# Designing a minibinder for a PadR family regulator

The target is a bacterial PadR family transcriptional regulator.

Target sequence: MRADAVRGHLDGLLLAVLEPGPLHGYAIIAAVQRRSGGALELRTGTIYPALQRLERTGLLRSSWDTSAGERRRRSYELTDAGRRSLADERTSWQEFTRAIGSVLNPDAPASPGLAT

Starting binder sequence: SPAAARARLLEDMRDFRRDYGRFLANHPRFRARLDRLLARAERGDGDVEEDIEDFADFLDEFEFDVLRADQ

Modelled complex:
Amino acid sequence: MRADAVRGHLDGLLLAVLEPGPLHGYAIIAAVQRRSGGALELRTGTIYPALQRLERTGLLRSSWDTSAGERRRRSYELTDAGRRSLADERTSWQEFTRAIGSVLNPDAPASPGLAT
Amino acid sequence: SPAAARARLLEDMRDFRRDYGRFLANHPRFRARLDRLLARAERGDGDVEEDIEDFADFLDEFEFDVLRADQ
């Protein structure tokens, strides 16, 4: 699955992979690929403009992290506003997928997260 | 696998050079650094993890010195 297939969802993906803790920019690309089982492949040309936009709008913050010794990295992390935006994104996605799932698979059991 | 990691790194470096061509043309030291990193990764005679870390350093410096400064 390529970057044009994820257009419109990029911001939510970036926020989600940062929820466990800070990552540097290239590590964010790897985290999305790993958590998607290799299905989502983001490009550097796509991700850095999005990181800058999310920081400008207050959903992320960044700094130089030198605590690892010889190398320093530009580390990104969620702000409180970013965590709230991620929670809203998850709620919206769960509602969307439940609705679509009911149409596509009317005989399937309800999503576990929705049934409980 | 190491081979999959190297193929991914090479693709990312080549995509970056294509996507940021105009910025790199205006920053020849960054372009030269990227070309050296790419040539080293293409030879494949080094540690892929070190090549990944060097590209990550390049990306962070480029973002901070070039992309962020252009705002």

All structures and binding outcomes here are computed predictions, not laboratory measurements.

## The target's arginine-rich loop

What do p.Phe16Tyr in the binder's helix 1 and p.Glu53Ser in its helix 3 do?

The variant is predicted to bind far worse, so the starting design remains the parent sequence. Binder Glu53 originally forms a salt bridge with target Arg73, while Phe16 only grazes target Thr44. The variant cannot be placed reliably, so its contacts cannot explain the loss.

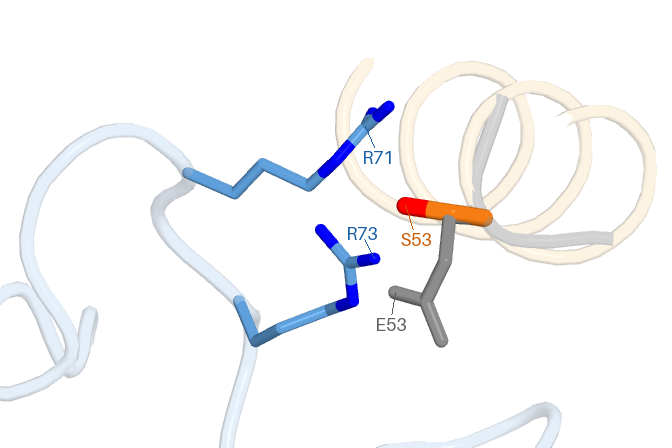
The change p.Glu53Ser, overlaid on the parent's pose, with the old side chain gray, the new one orange, and target Arg71 and Arg73 blue. Here and below, any dashes link polar atoms that lie close in one sampled model; the text follows the consensus of the predictions, so the two can differ.

How does helix 3 respond to p.Ala56Ile, p.Asp57Gly and p.Arg68Asn?

Predicted binding is far worse. In the parent sequence, Ala56 rests on target Tyr26, Asp57 pairs with target Arg71 and Arg73, and Arg68 pairs with target Glu55. No dependable pose emerges for the variant. Crowding, lost charges and a helix-loosening glycine are all plausible causes.

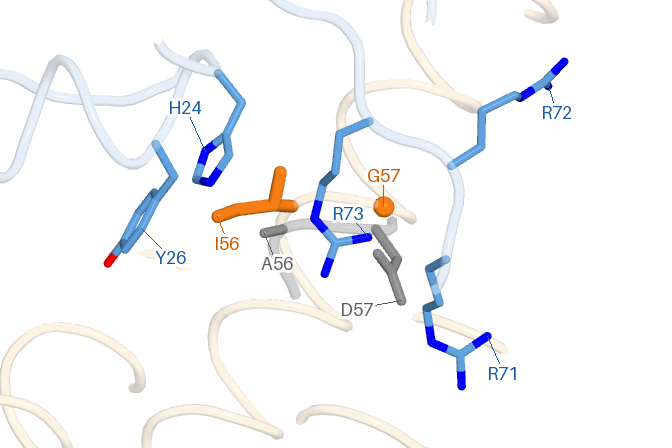
The changes p.Ala56Ile and p.Asp57Gly, with target Tyr26, Arg71 and Arg73.

What about larger side chains in the same helix, p.Ala56Met and p.Phe64Trp?

This pair is also predicted to bind far worse. Met56 keeps the contact with target Tyr26 and reaches Arg73, while the new tryptophan meets target Trp64 and Arg74 just as phenylalanine does. The contacts do not account for the drop.

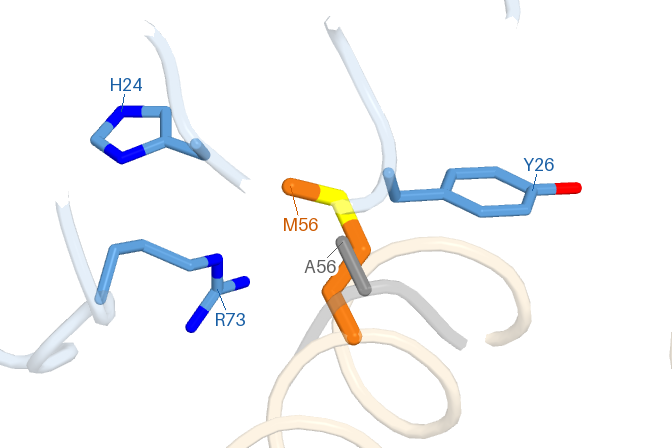
The change p.Ala56Met, with target His24, Tyr26 and Arg73.

What follows from p.Arg17Gln in helix 1, with p.Glu53Ala and p.Asp57Ser in helix 3?

The design is predicted to bind better and becomes the parent sequence. Binder positions 53 and 57 give up their salt bridges but still touch target Arg71, and Ser57 hydrogen-bonds to the backbone of target Arg72. Binder Asp60 gains a hydrogen bond to target Tyr48, while position 17 has no lasting contact either way. Small side chains may let the loop settle more comfortably, though no single change can take the credit.

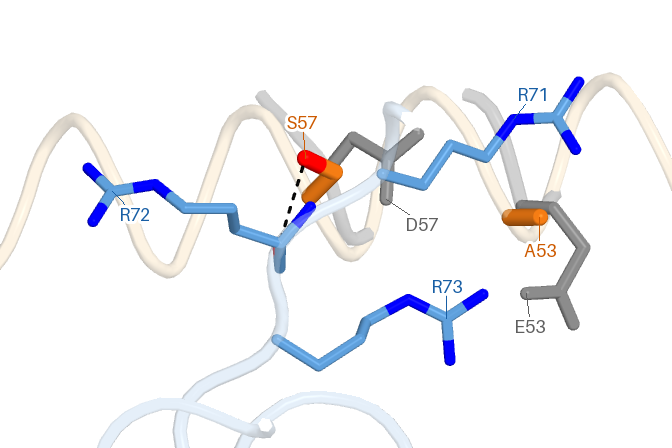
The changes p.Asp57Ser and p.Glu53Ala, with target Arg71, Arg72 and Arg73.

## The target's helical face and neighbouring strands

How do p.Asp19Gln in helix 1 and p.Asp54Glu and p.Arg68Glu in helix 3 fare?

Together they are predicted to bind worse. Binder position 19 loses its salt bridge to target Arg43, and position 68 trades its bonds to target Glu55 and Ser62 for contact with Gln52. Glu54 preserves the pairing with target Arg71. A new bridge from binder Asp65 to target Arg72 apparently does not make up the difference.

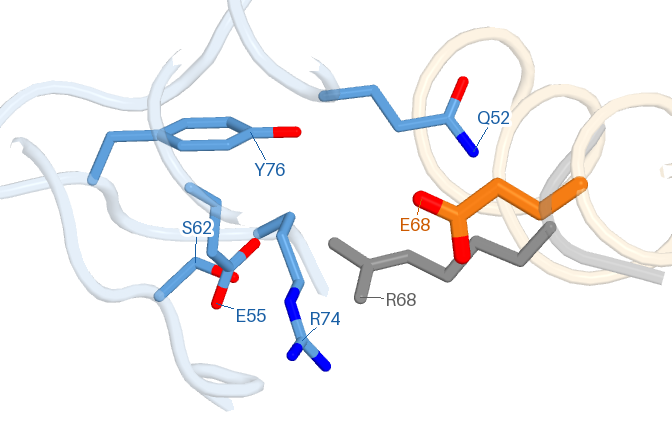
The change p.Arg68Glu, with target Gln52, Glu55, Ser62 and Arg74.

What happens with p.Phe55Tyr and p.Glu63Ser, both in helix 3?

This step gives better predicted binding, and both changes are carried forward. Tyr55 still leans on target Tyr26, and its hydroxyl adds a hydrogen bond to Thr44. Binder Asp12 also switches from target Tyr26 to Thr44. Ser63 stays against target Tyr48 and gains hydrogen bonding to Gln52. Either set of polar contacts could underlie the gain.

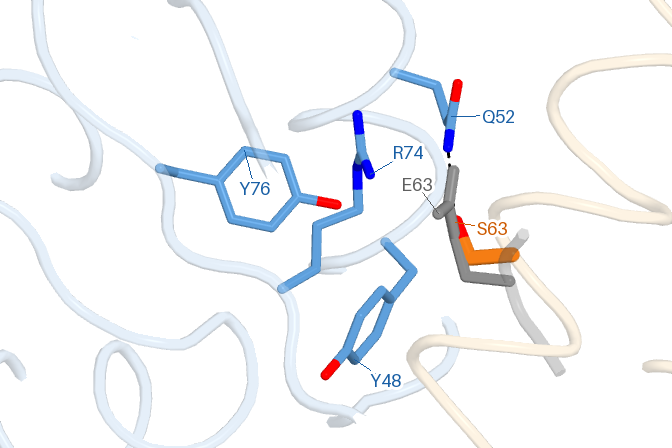
The change p.Glu63Ser, with target Tyr48 and Gln52.

Where do p.Leu9Gly in helix 1 and p.Ser57Trp and p.Phe64Asp in helix 3 lead?

They lead to worse predicted binding. Trp57 touches target Glu70 and Arg71 but lacks serine's bond to the Arg72 backbone. Asp64 stays beside target Trp64 yet loses Arg74, suggesting that a ring suits this spot better than an opposite charge. Gly9 gives up only a faint contact with target Tyr26.

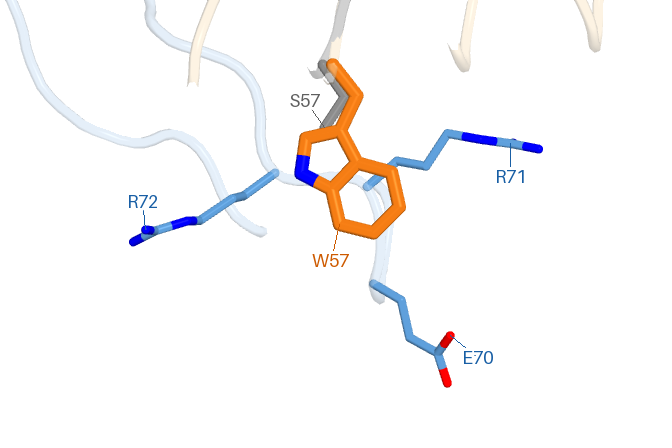
The change p.Ser57Trp, with target Glu70, Arg71 and Arg72.

What is the effect of p.Phe16Ser in helix 1, with p.Asp60Trp and p.Phe64Ile in helix 3?

The variant is predicted to bind far worse, and its position on the target is uncertain. In the parent sequence, Asp60 nestles among target Trp64, Arg73 and Arg74, hydrogen-bonding to Tyr48 and the Arg74 backbone. Tryptophan probably cannot fit that polar niche. However, the binder rings facing target Gly45 and Trp64 disappear too, so the cause is not isolated.

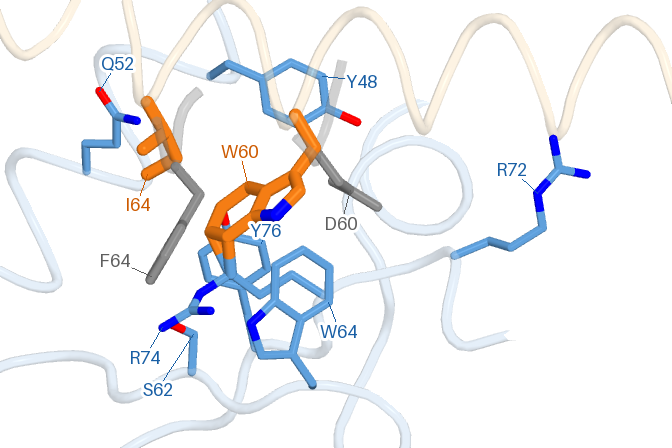
The changes p.Asp60Trp and p.Phe64Ile, with target Tyr48, Trp64 and Arg74.

What comes of p.Ala53Asp and p.Ala56Ile, a turn apart in helix 3?

Binding is predicted to be far worse. Asp53 gains salt bridges to target Arg71 and Arg73 and a hydrogen bond to His24. Ile56 still touches target Tyr26, but binder Tyr55 loses that ring, and binder Phe16 and Tyr20 no longer press against target Gly45. Every larger residue tried at position 56 accompanies a large drop, suggesting that space there is tight.

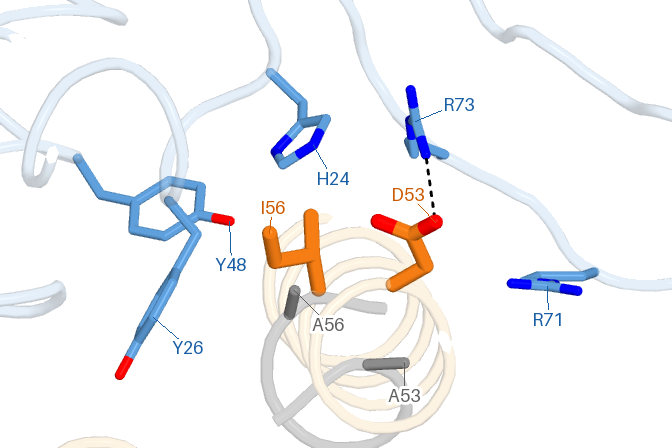
The changes p.Ala56Ile and p.Ala53Asp, with target His24, Tyr26, Arg71 and Arg73.

How does helix 3 take p.Ile52Met, p.Leu59Ser and p.Ser63Trp?

The result is predicted to bind worse. Met52 keeps the contact with target Tyr26, whereas Ser59 retains Tyr48 but no longer reaches Tyr26 or Thr44. Trp63 spreads over target Gly45, Tyr48 and Pro49, and binder Phe16 and Tyr20 lose their hold on Gly45. The bulky indole may be displacing helix 1.

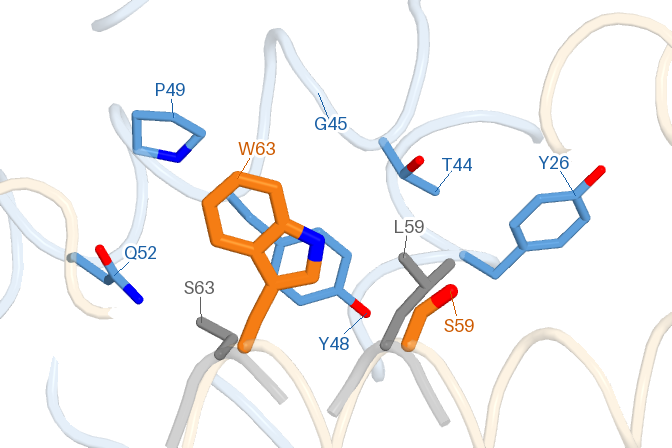
The changes p.Ser63Trp and p.Leu59Ser, with target Tyr26, Gly45, Tyr48 and Pro49.

## Around the target's Thr44 and Gly45

What do p.Asp12Gln in helix 1 and p.Ser57Trp in helix 3 bring?

They bring worse predicted binding. Gln12 hydrogen-bonds to target Tyr26, abandoning aspartate's bonds to the side chain and backbone of Thr44. Trp57 again lacks the bond to target Arg72, and binder Glu61 loses contact with target Trp64. Either change could be responsible.

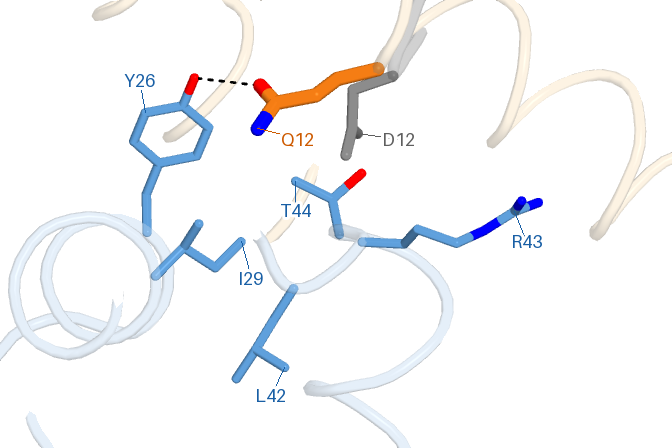
The change p.Asp12Gln, with target Tyr26, Arg43 and Thr44.

How do p.Gly21Ser in helix 1 and p.Leu59Ala and p.Phe64Tyr in helix 3 compare with the parent sequence?

Predicted binding is about the same, and the parent sequence stays. Tyr64 preserves the ring contacts with target Trp64 and Arg74, and binder position 21 remains without a steady partner. Ala59 keeps target Tyr48 while losing Tyr26 and Thr44, so leucine's reach seems dispensable, at least in this combination.

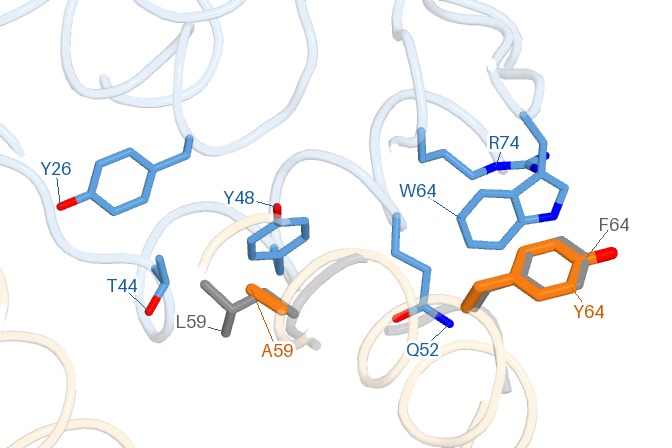
The changes p.Phe64Tyr and p.Leu59Ala, with target Tyr26, Tyr48, Trp64 and Arg74.

What if helix 1 carries p.Leu9Trp, p.Asp15Tyr and p.Tyr20Asn?

This design is predicted to bind worse. Tyr15 replaces a salt bridge to target Arg43 with a hydrogen bond and close packing. Asn20 loses tyrosine's contacts with target Gly45, and Trp9 finds no lasting partner. The missing charge or the missing ring may explain the decline.

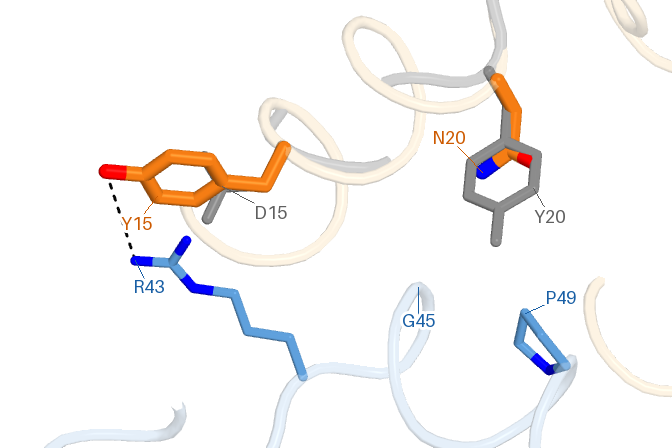
The changes p.Tyr20Asn and p.Asp15Tyr, with target Arg43, Gly45 and Pro49.

What results from p.Leu10Ile in helix 1, with p.Tyr55Phe and p.Asp70Gln in helix 3?

The prediction is for worse binding. Binder positions 10 and 70 have no steady contacts before or after. Phe55 still meets target Tyr26 but cannot hydrogen-bond to Thr44, and binder Asp12 swings back from Thr44 to Tyr26. This reverses the earlier shift and suggests that the Tyr55 hydroxyl organizes the local bonding.

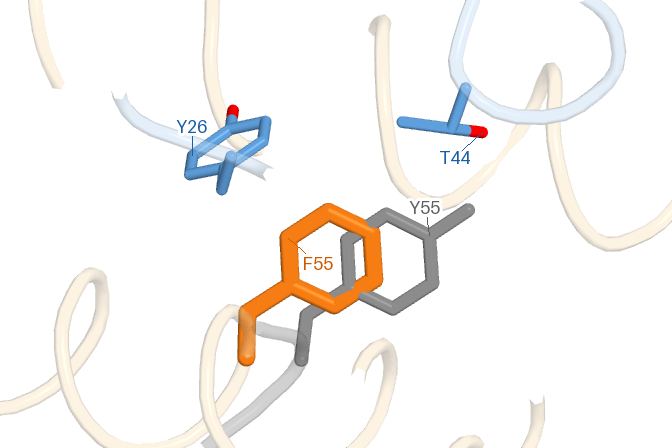
The change p.Tyr55Phe, with target Tyr26 and Thr44.

How about p.Tyr20Phe and p.Phe23Leu in helix 1, with p.Leu38Ile in helix 2?

The variant is predicted to bind better and becomes the parent sequence. Phe20 gives up a hydrogen bond to the backbone of target Gly45 but lies across both Gly45 and Pro49, a surface suited to a nonpolar ring. Binder Phe16 gains contact with target Thr44, Leu67 with target Tyr48, and Arg68 pairs with target Glu55. Binder Leu23 and Ile38 lack steady target contacts but might adjust how the helices fit together.

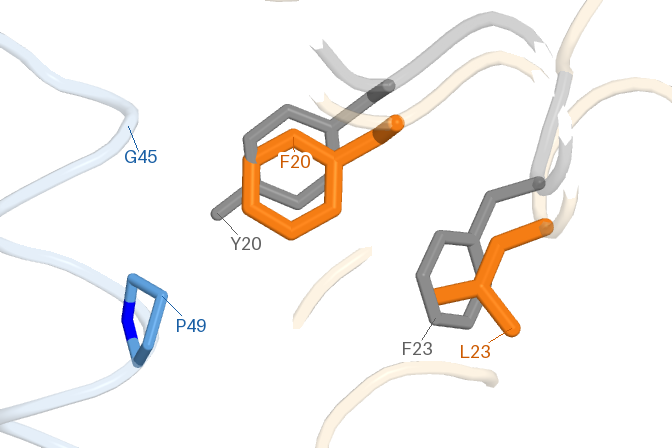
The changes p.Tyr20Phe and p.Phe23Leu, with target Gly45 and Pro49.

## The target's Trp64 and Tyr26 rings

What do p.Glu61Asp and p.Phe64Trp do in helix 3?

Predicted binding is essentially unchanged, and the parent sequence is kept. Asp61 swaps contact with target Trp64 for a salt bridge to Arg72, while binder Arg68 loses its bridge to target Glu55. The new tryptophan keeps phenylalanine's partners. Its tolerance here hints that p.Ala56Met drives the earlier loss seen alongside p.Phe64Trp, although the parent sequences differ.

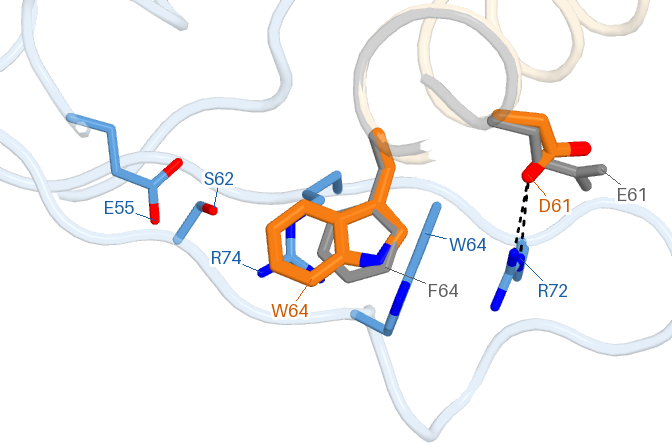
The changes p.Phe64Trp and p.Glu61Asp, with target Trp64, Arg72 and Arg74.

How does the same helix respond to p.Ile52Pro and p.Phe64Asp?

This step is predicted to make binding far worse. Pro52 only brushes target Tyr26, where isoleucine sits snugly, and Asp64 again loses target Arg74. Binder Asp12 also loses its hydrogen bonds to target Thr44. Proline lacks a backbone NH and may distort the helix, compounding the loss of the ring.

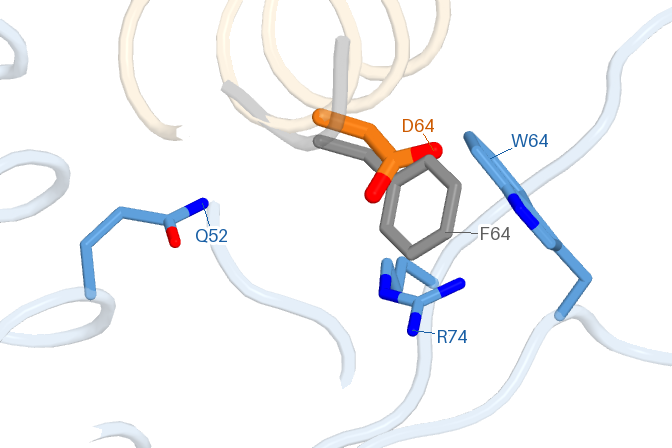
The change p.Phe64Asp, with target Gln52, Trp64 and Arg74.

## The whole interface

The best design carries p.Arg17Gln, p.Tyr20Phe, p.Phe23Leu, p.Leu38Ile, p.Glu53Ala, p.Phe55Tyr, p.Asp57Ser and p.Glu63Ser. It is predicted to bind far better than the starting design, with a confidently modelled interface.

Final binder sequence: SPAAARARLLEDMRDFQRDFGRLLANHPRFRARLDRLIARAERGDGDVEEDIADYASFLDEFSFDVLRADQ

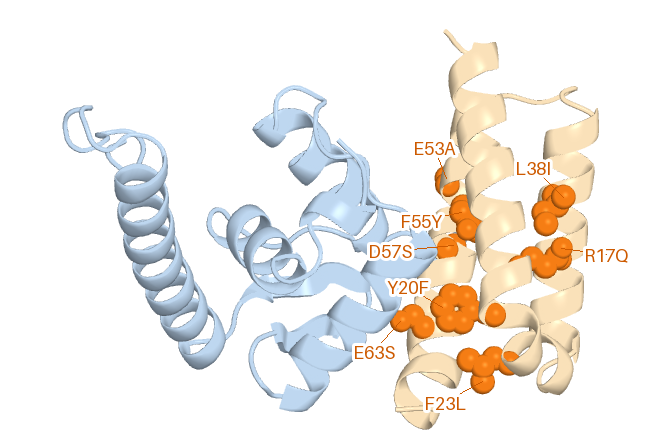
The final complex, with the target pale blue, the binder pale orange and side chains that differ from the start as orange spheres.

Because the changes come in groups, preferences at single positions are inferences. Along the binder's helix 3, the predictions favor Ile52, Tyr55 and a small Ala56 against target Tyr26, and compact, neutral residues at 53 and 57 beside the arginine-rich loop. They also favor Asp60 bonding to target Tyr48 and Arg74, a small polar residue at 63 near target Gln52, and an aromatic ring at 64 against target Trp64 and Arg74.

In helix 1, they favor Asp12 joining Tyr55 in bonding to target Thr44, acidic residues at 11 and 15 near target Arg43, and phenylalanines at 16 and 20 over target Gly45.

The predictions argue against bulk at binder positions 56, 57, 60 and 63, glycine or proline at the helix 3 sites tried, and removing the rings at 16, 20 or 64. They favor close fit and well-placed hydrogen bonds over simply adding acids opposite the target's arginine-rich loop.